# Side-chain swaps in a minibinder against a bacterial glutamine amidotransferase domain-containing protein

Target sequence: MIVIIDNYDSFTYNLYQYIGHFYEDLIVLKNDDIKIDNLEFNKVKAFIFSPGPGHPNKSGKMPSLIKKYSSKIPMLGICLGHQALVEYYGGSIISASEICHGKVHEIEHYSNSFIFSGVKKHFKATRYHSLIACKKTFPDCLEITASTKINNEIMAIKHKHQMICGLQFHPESIETEHGLTMIKNFINEVI

Starting binder: QYLSEEEIERVVGIFEEAGDPELAEQARQHLEYLSQQDDEERAKRILAQFENSARAELRVVRR

The two are predicted to dock like this:
Amino acid sequence: MIVIIDNYDSFTYNLYQYIGHFYEDLIVLKNDDIKIDNLEFNKVKAFIFSPGPGHPNKSGKMPSLIKKYSSKIPMLGICLGHQALVEYYGGSIISASEICHGKVHEIEHYSNSFIFSGVKKHFKATRYHSLIACKKTFPDCLEITASTKINNEIMAIKHKHQMICGLQFHPESIETEHGLTMIKNFINEVI
Amino acid sequence: QYLSEEEIERVVGIFEEAGDPELAEQARQHLEYLSQQDDEERAKRILAQFENSARAELRVVRR
Repeated sequence: MIVIIDNYDSFTYNLYQYIGHFYEDLIVLKNDDIKIDNLEFNKVKAFIFSPGPGHPNKSGKMPSLIKKYSSKIPMLGICLGHQALVEYYGGSIISASEICHGKVHEIEHYSNSFIFSGVKKHFKATRYHSLIACKKTFPDCLEITASTKINNEIMAIKHKHQMICGLQFHPESIETEHGLTMIKNFINEVI
Repeated sequence: QYLSEEEIERVVGIFEEAGDPELAEQARQHLEYLSQQDDEERAKRILAQFENSARAELRVVRR
């Protein structure tokens, strides 16, 4: 099964529907759901961490799931989930240069992640965040895989050795170009 | 204002019916903000995204 950890995001079920195009054995659990503690983790093919409000260190059971399973179970973090992955690996999460309330910006990817296979080098993506990964403290075990074109803010990451991907933007938004393709690329890699 | 009060309350009501009052309030605040922005077509598209997500959640919780 694939497990979406819902960080109380209004769009989590749009993400659910995008993933559901490619994989049917899919459940959604709120980040504080007691059912998380009783998961059959040997049957979990991936965790997908949703967007959500606030700072990633105040997101229910998500930080403990990352700590316990990031070396064992593939993970995709979206927005807040991306920030939680960066923070776990030793990066700082700081204020972004601009608060984004559904703004659409141009992103450049670096062709160094499977998640961007079939994705244009430059694409538009929706941003809903006030926090971002700090470049100065970016962890050595992670790679930057995309940035904003205008000011090089970090928009995507991968781990060098573990199956970990993060997207700061929203692939589940209808205004994000190739959002369904990026989700497909992750699902195909982990199933 | 590019979104009517009725359009916003419809979406908020679906989140409430799904048993998710935190998301209902989050959606209200976001849609009210978008309704004041200088882009009616974008506001309508984002309203549709909220409604689609809320209805999908409601179907799942009713299973």

All structures and binding effects here are computed predictions, not experimental measurements.

## 1. I46Y

Swapping in I46Y sharply diminishes predicted binding, so the starting binder remains the template, the best design so far. Binder I46, in helix 3, only grazes target Y128 and E175. With tyrosine there, the complex cannot be modelled reliably, perhaps because the ring needs more room than the site offers.

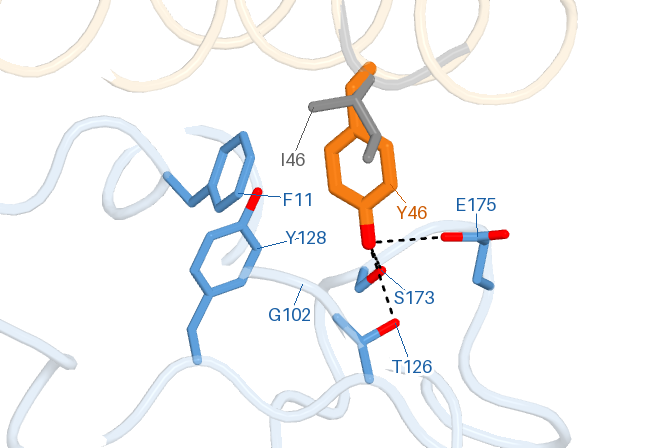
I46Y near target F11, Y128 and E175, with the old side chain gray, the new one orange and target residues blue. Only one of the repeated predictions is pictured each time, with dashes for its possible hydrogen bonds; the text goes by what most predictions agree on, which may be fewer bonds.

## 2. N52D

According to the prediction, the N52D variant binds far worse than the template. Binder N52, in helix 3, hydrogen-bonds to target N14 and Q17, while aspartate keeps only N14. The backbones of binder Q49 and S53 also lose their bonds to N14. Replacing an amide with a charged group that cannot donate hydrogen bonds probably unsettles this network.

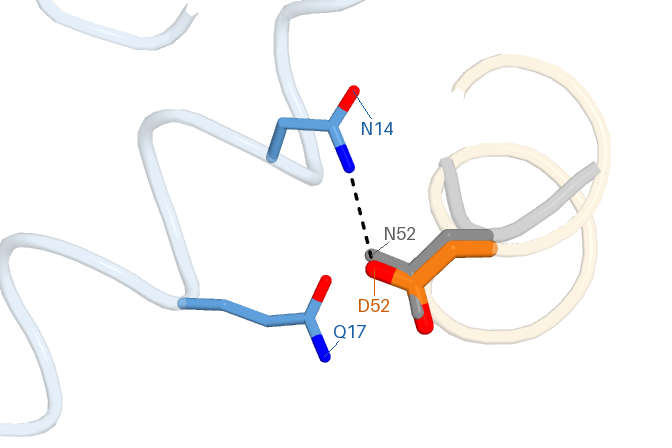
N52D with target N14 and Q17.

## 3. E57A

The predicted affinity of E57A trails the template's by a wide margin. Both side chains touch target Y13 from helix 3, so the local contacts do not explain the drop. Elsewhere, binder N52 loses its bond to target N14, and binder D20 nears the similarly charged target D6.

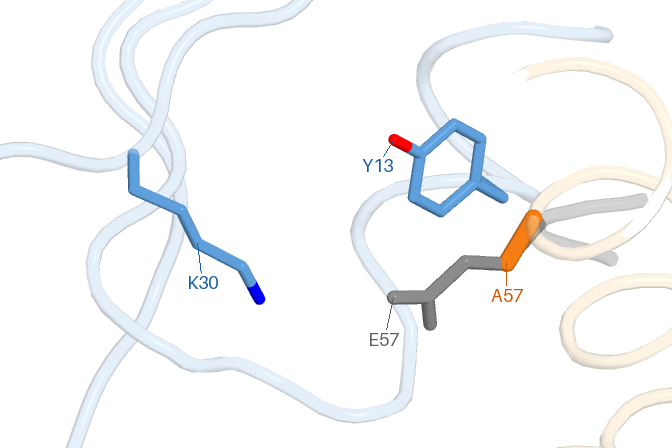
E57A with target Y13 and K30.

## 4. L34F

With L34F, predicted binding is enhanced, and this variant becomes the template. Leucine in helix 2 just brushes target H101, whereas phenylalanine rests against H101, G102 and Y128. Binder R42 also settles against target E175. The wider coverage may help, though the contacts alone cannot establish the cause.

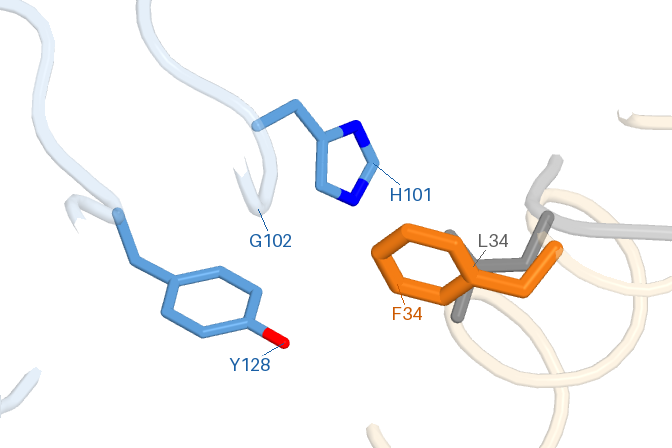
L34F with target H101, G102 and Y128.

## 5. Q26D

The Q26D variant is predicted to bind much more weakly than the template. From helix 2, binder Q26 hydrogen-bonds to the backbone of target Y8 and S10 and to the S10 side chain. On this template, the shorter aspartate holds only the side chain. Losing hold of the loop's backbone is the likely cost.

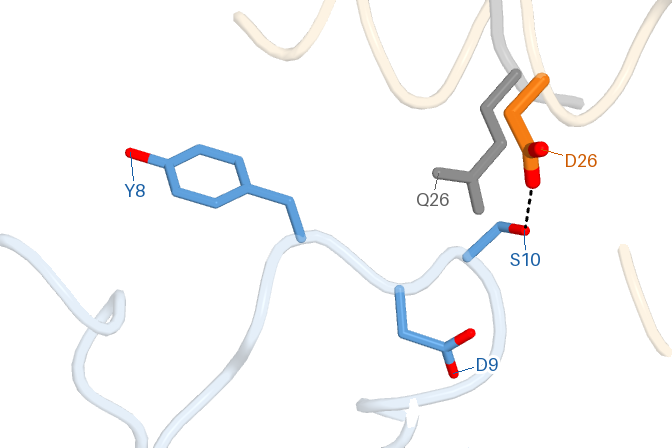
Q26D with target Y8, D9 and S10.

## 6. Q26M

The modelled affinity of Q26M falls far below the template's. Methionine has the length but lacks glutamine's amide, and it merely skims target Y8 and S10. Binder F15 also loses contact with S10. This loop seems to need a polar partner.

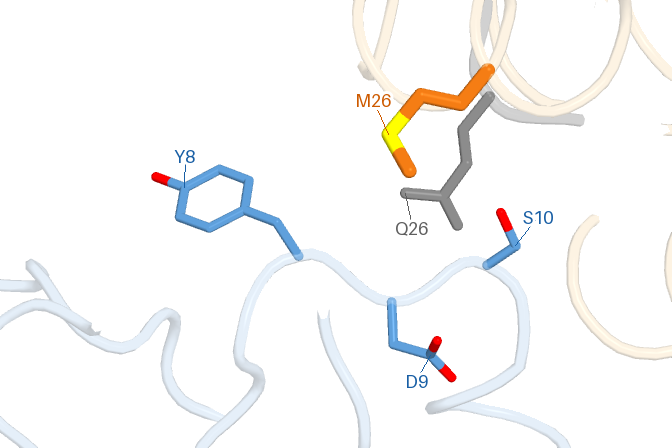
Q26M with target Y8, D9 and S10.

## 7. L23M

L23M diminishes predicted binding. Leucine and methionine both lie against target Y8, D9 and S10 from helix 2, although binder A56 loses target Y13 in the variant. The contacts say little about why, but branched leucine may fit more snugly than flexible methionine.

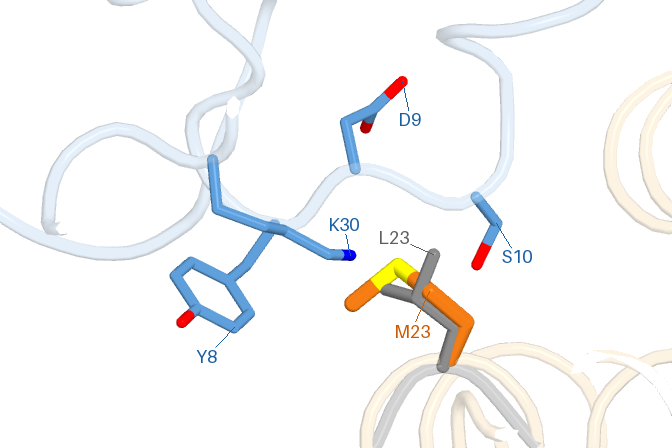
L23M with target Y8, D9, S10 and K30.

## 8. F34V

According to the prediction, F34V binds about as well as the template, which keeps F34. Valine gives up the ring's contacts with target G102 and Y128 and only brushes H101. Binder R42 trades its bonds to target E175 and the G102 backbone for contact with G102 and K103. That rearrangement may compensate, and the ring is evidently not essential in the model.

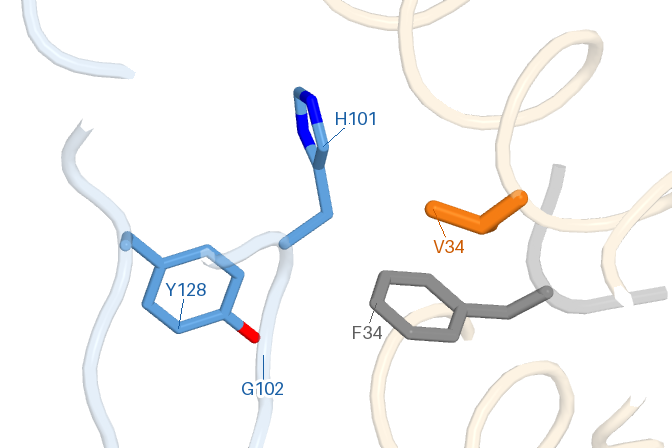
F34V with target H101, G102 and Y128.

## 9. F50L

The predicted affinity of F50L exceeds the template's, and the swap is carried forward with L34F. Leucine, in helix 3, meets target S10 and F11 just as phenylalanine does, and binder S53 gains contact with F11. A smaller hydrophobic side chain may let the helix sit more comfortably.

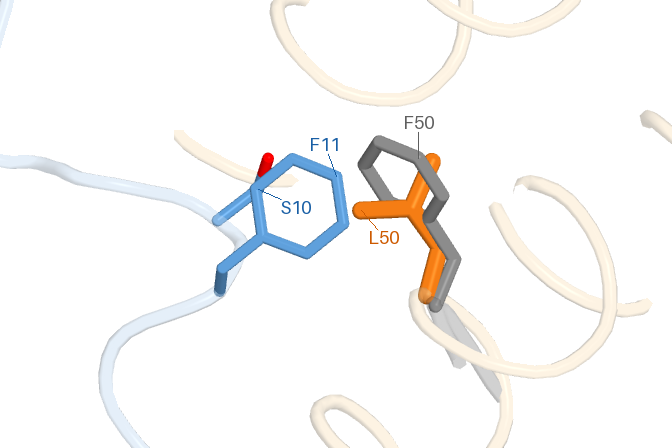
F50L with target S10 and F11.

## 10. Q49P

With Q49P, predicted binding is greatly diminished. Binder Q49 lies against target F11 and I174 and hydrogen-bonds to the I174 backbone, while its own backbone bonds to target N14. The proline variant has no dependable placement on the target. Proline removes the side-chain amide and may also distort helix 3.

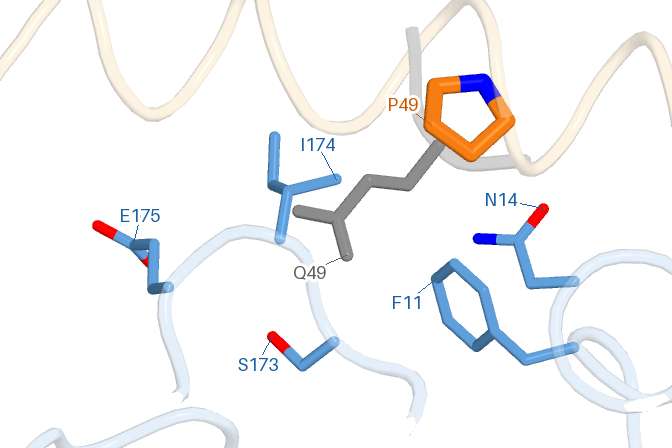
Q49P with target F11, N14 and I174.

## 11. Q49L

The Q49L variant is also predicted to bind far worse than the template, again with no trustworthy binding geometry. Leucine suits helices, so helix disruption is unlikely to explain both results. Both swaps remove glutamine's long, polar side chain, which suggests that its fit beside target I174 matters.

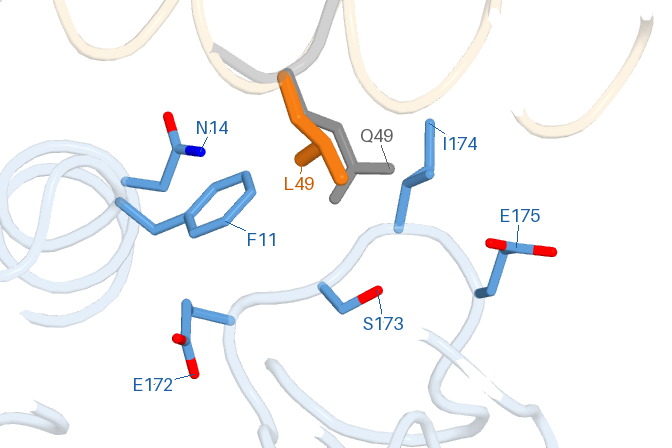
Q49L laid onto the template's pose, with target F11, N14 and I174.

## 12. Q26M

On the template that now carries L50, the computed affinity of Q26M trails by a large margin. Methionine leans on target Y8 and P53 but makes none of glutamine's hydrogen bonds. Binder R42 and Q49 also lose their bonds to target E175 and I174, respectively. Nonpolar contact appears a poor substitute for bonding to the loop.

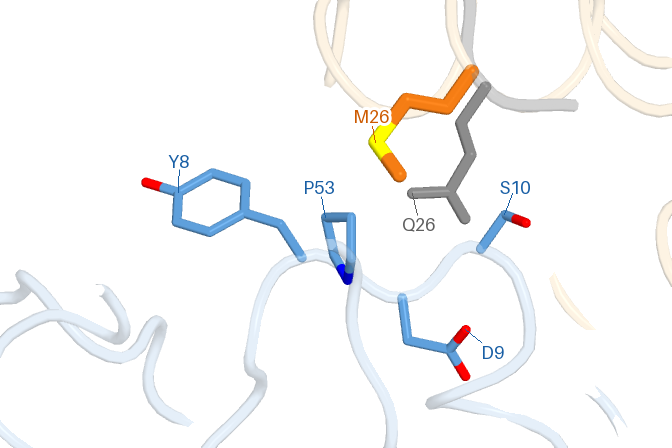
Q26M with target Y8, S10 and P53.

## 13. R45A

R45A leaves predicted binding essentially preserved, and the template is unchanged. Binder R45, in helix 3, forms a salt bridge with target E175, while alanine makes no lasting contact. The bridge may be worth little because water competes well for charged groups.

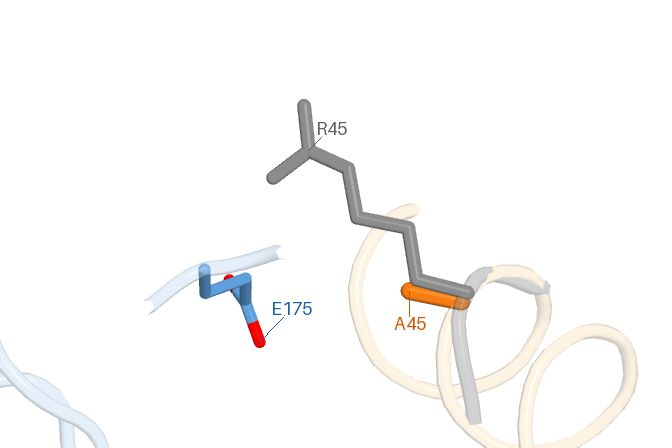
R45A with target E175.

## 14. E57Q

According to the prediction, E57Q binds much like the template, which keeps E57. Glutamine lies against target Y13 as glutamate does. Taken with E57A, this suggests that side-chain length or polarity matters here more than charge.

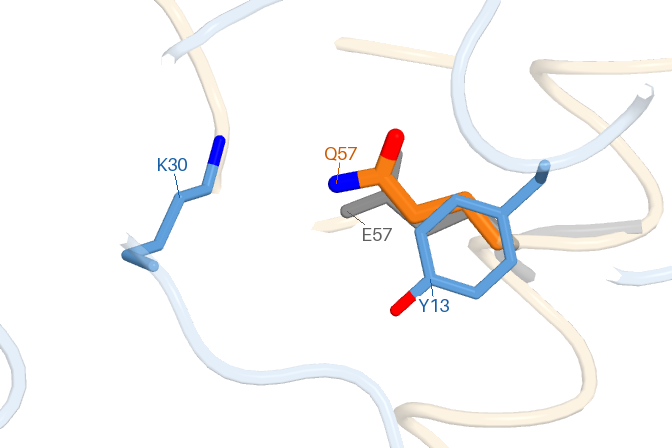
E57Q with target Y13 and K30.

## 15. Q26F

The expected affinity of Q26F falls well short of the template's. The ring cannot replace glutamine's hydrogen bonds and only grazes target Y8 and S10. Binder Q49 loses its bond to target I174, and binder A56 leaves target Y13. As with methionine, the missing polar group is the likely cause.

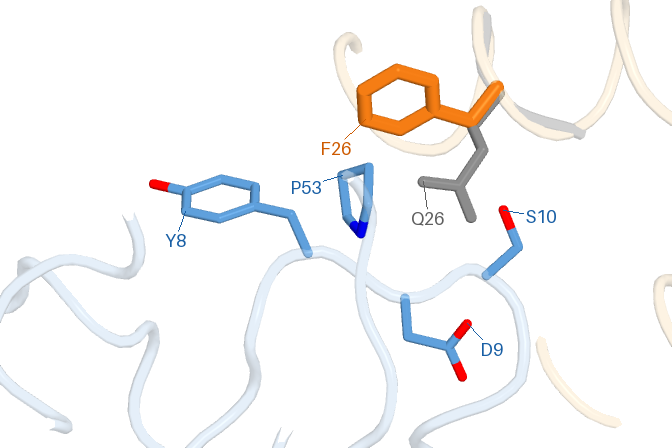
Q26F with target Y8, S10 and P53.

## 16. Q26D

This time Q26D enhances predicted binding, and it joins the template. Aspartate gives up glutamine's bond to target Y8 and sits near the negative target D9, but it nestles against target S10 and bonds to both its backbone and side chain. Binder H30 gains contact with target F11, while binder Q49 loses its bond to the target I174 backbone.

The template differs from that of step 5 only by F50L. Leucine may shift the fit enough for aspartate to reach the S10 backbone, so a swap is worth retesting once its surroundings change.

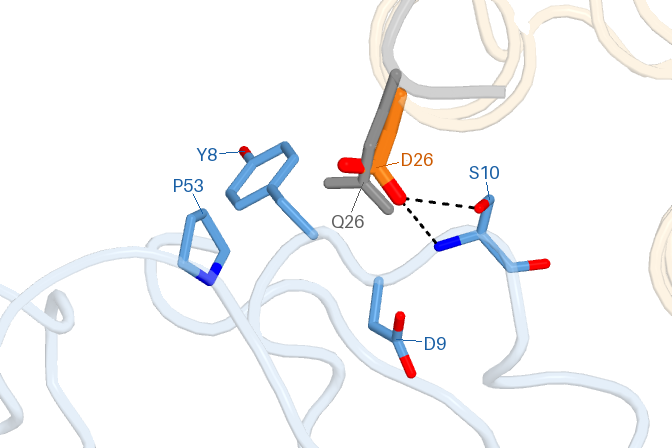
Q26D with target Y8, D9 and S10.

## 17. F15Y

The F15Y variant is predicted to bind far worse than the template. Binder F15, in helix 1, touches target S10, and tyrosine keeps that contact while adding a hydrogen bond to the S10 backbone. The contacts do not explain the loss, though burying a hydroxyl can cost more than its bond returns.

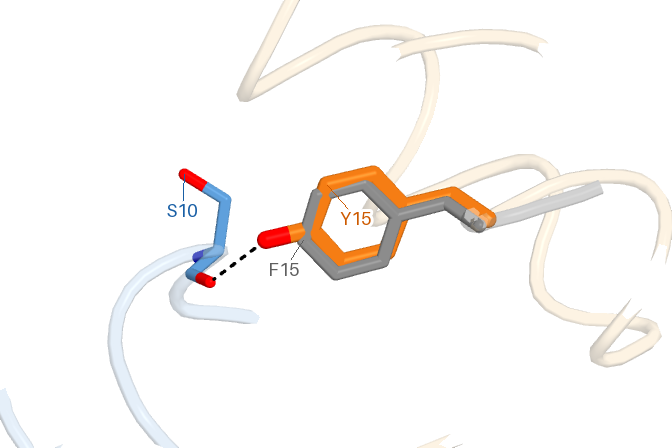
F15Y with target S10.

## 18. A48Q

The predicted affinity of A48Q roughly equals the template's, and the swap is not kept. Neither side chain at this helix 3 position makes sustained contact with the target, which probably explains the indifference.

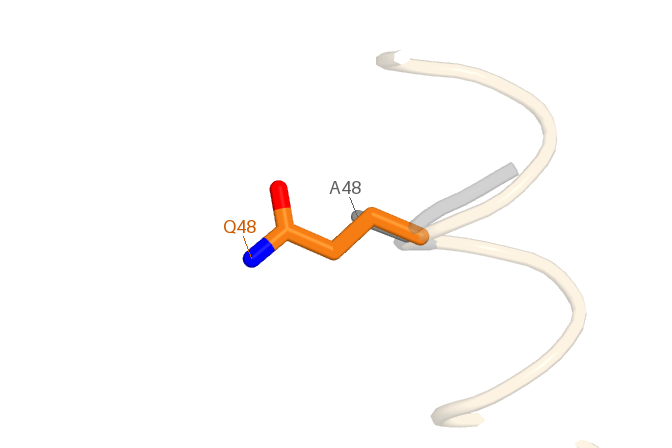
A48Q, with no target residue close enough to draw.

## What the predictions favor

The best design carries Q26D+L34F+F50L and is predicted to bind far better than the starting binder, with a confidently modelled interface.

Final binder: QYLSEEEIERVVGIFEEAGDPELAEDARQHLEYFSQQDDEERAKRILAQLENSARAELRVVRR

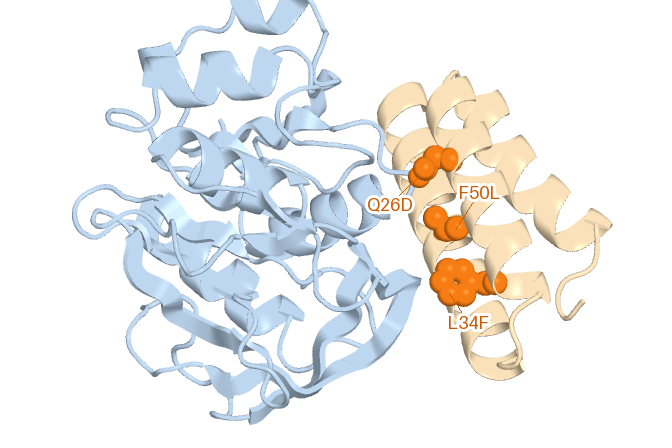
The final complex, with the target pale blue, the binder pale orange and the changed side chains as orange spheres.

At the target's Y8–S10 loop and neighboring F11, the predictions favor phenylalanine at binder position 15 and leucine at 23 and 50. Binder position 26 needs a polar group that bonds to both the backbone and side chain of target S10. Glutamine serves, and aspartate does better, but only once L50 is present.

Along binder helix 3, they favor I46 beside target F11, Q49 against target F11 and I174, and the N52 amide bonding to target N14 and Q17. Binder position 57 takes glutamate or glutamine against target Y13. Binder S53, A56 and V60 also line this face but are untested. Near target H101, phenylalanine at binder position 34 beats leucine, though valine does about as well as the ring. Binder positions 45 and 48 tolerate the swaps tried.

The predictions argue against methionine or phenylalanine at binder position 26, tyrosine at 15 or 46, proline or leucine at 49, aspartate at 52, alanine at 57 and, less strongly, methionine at 23.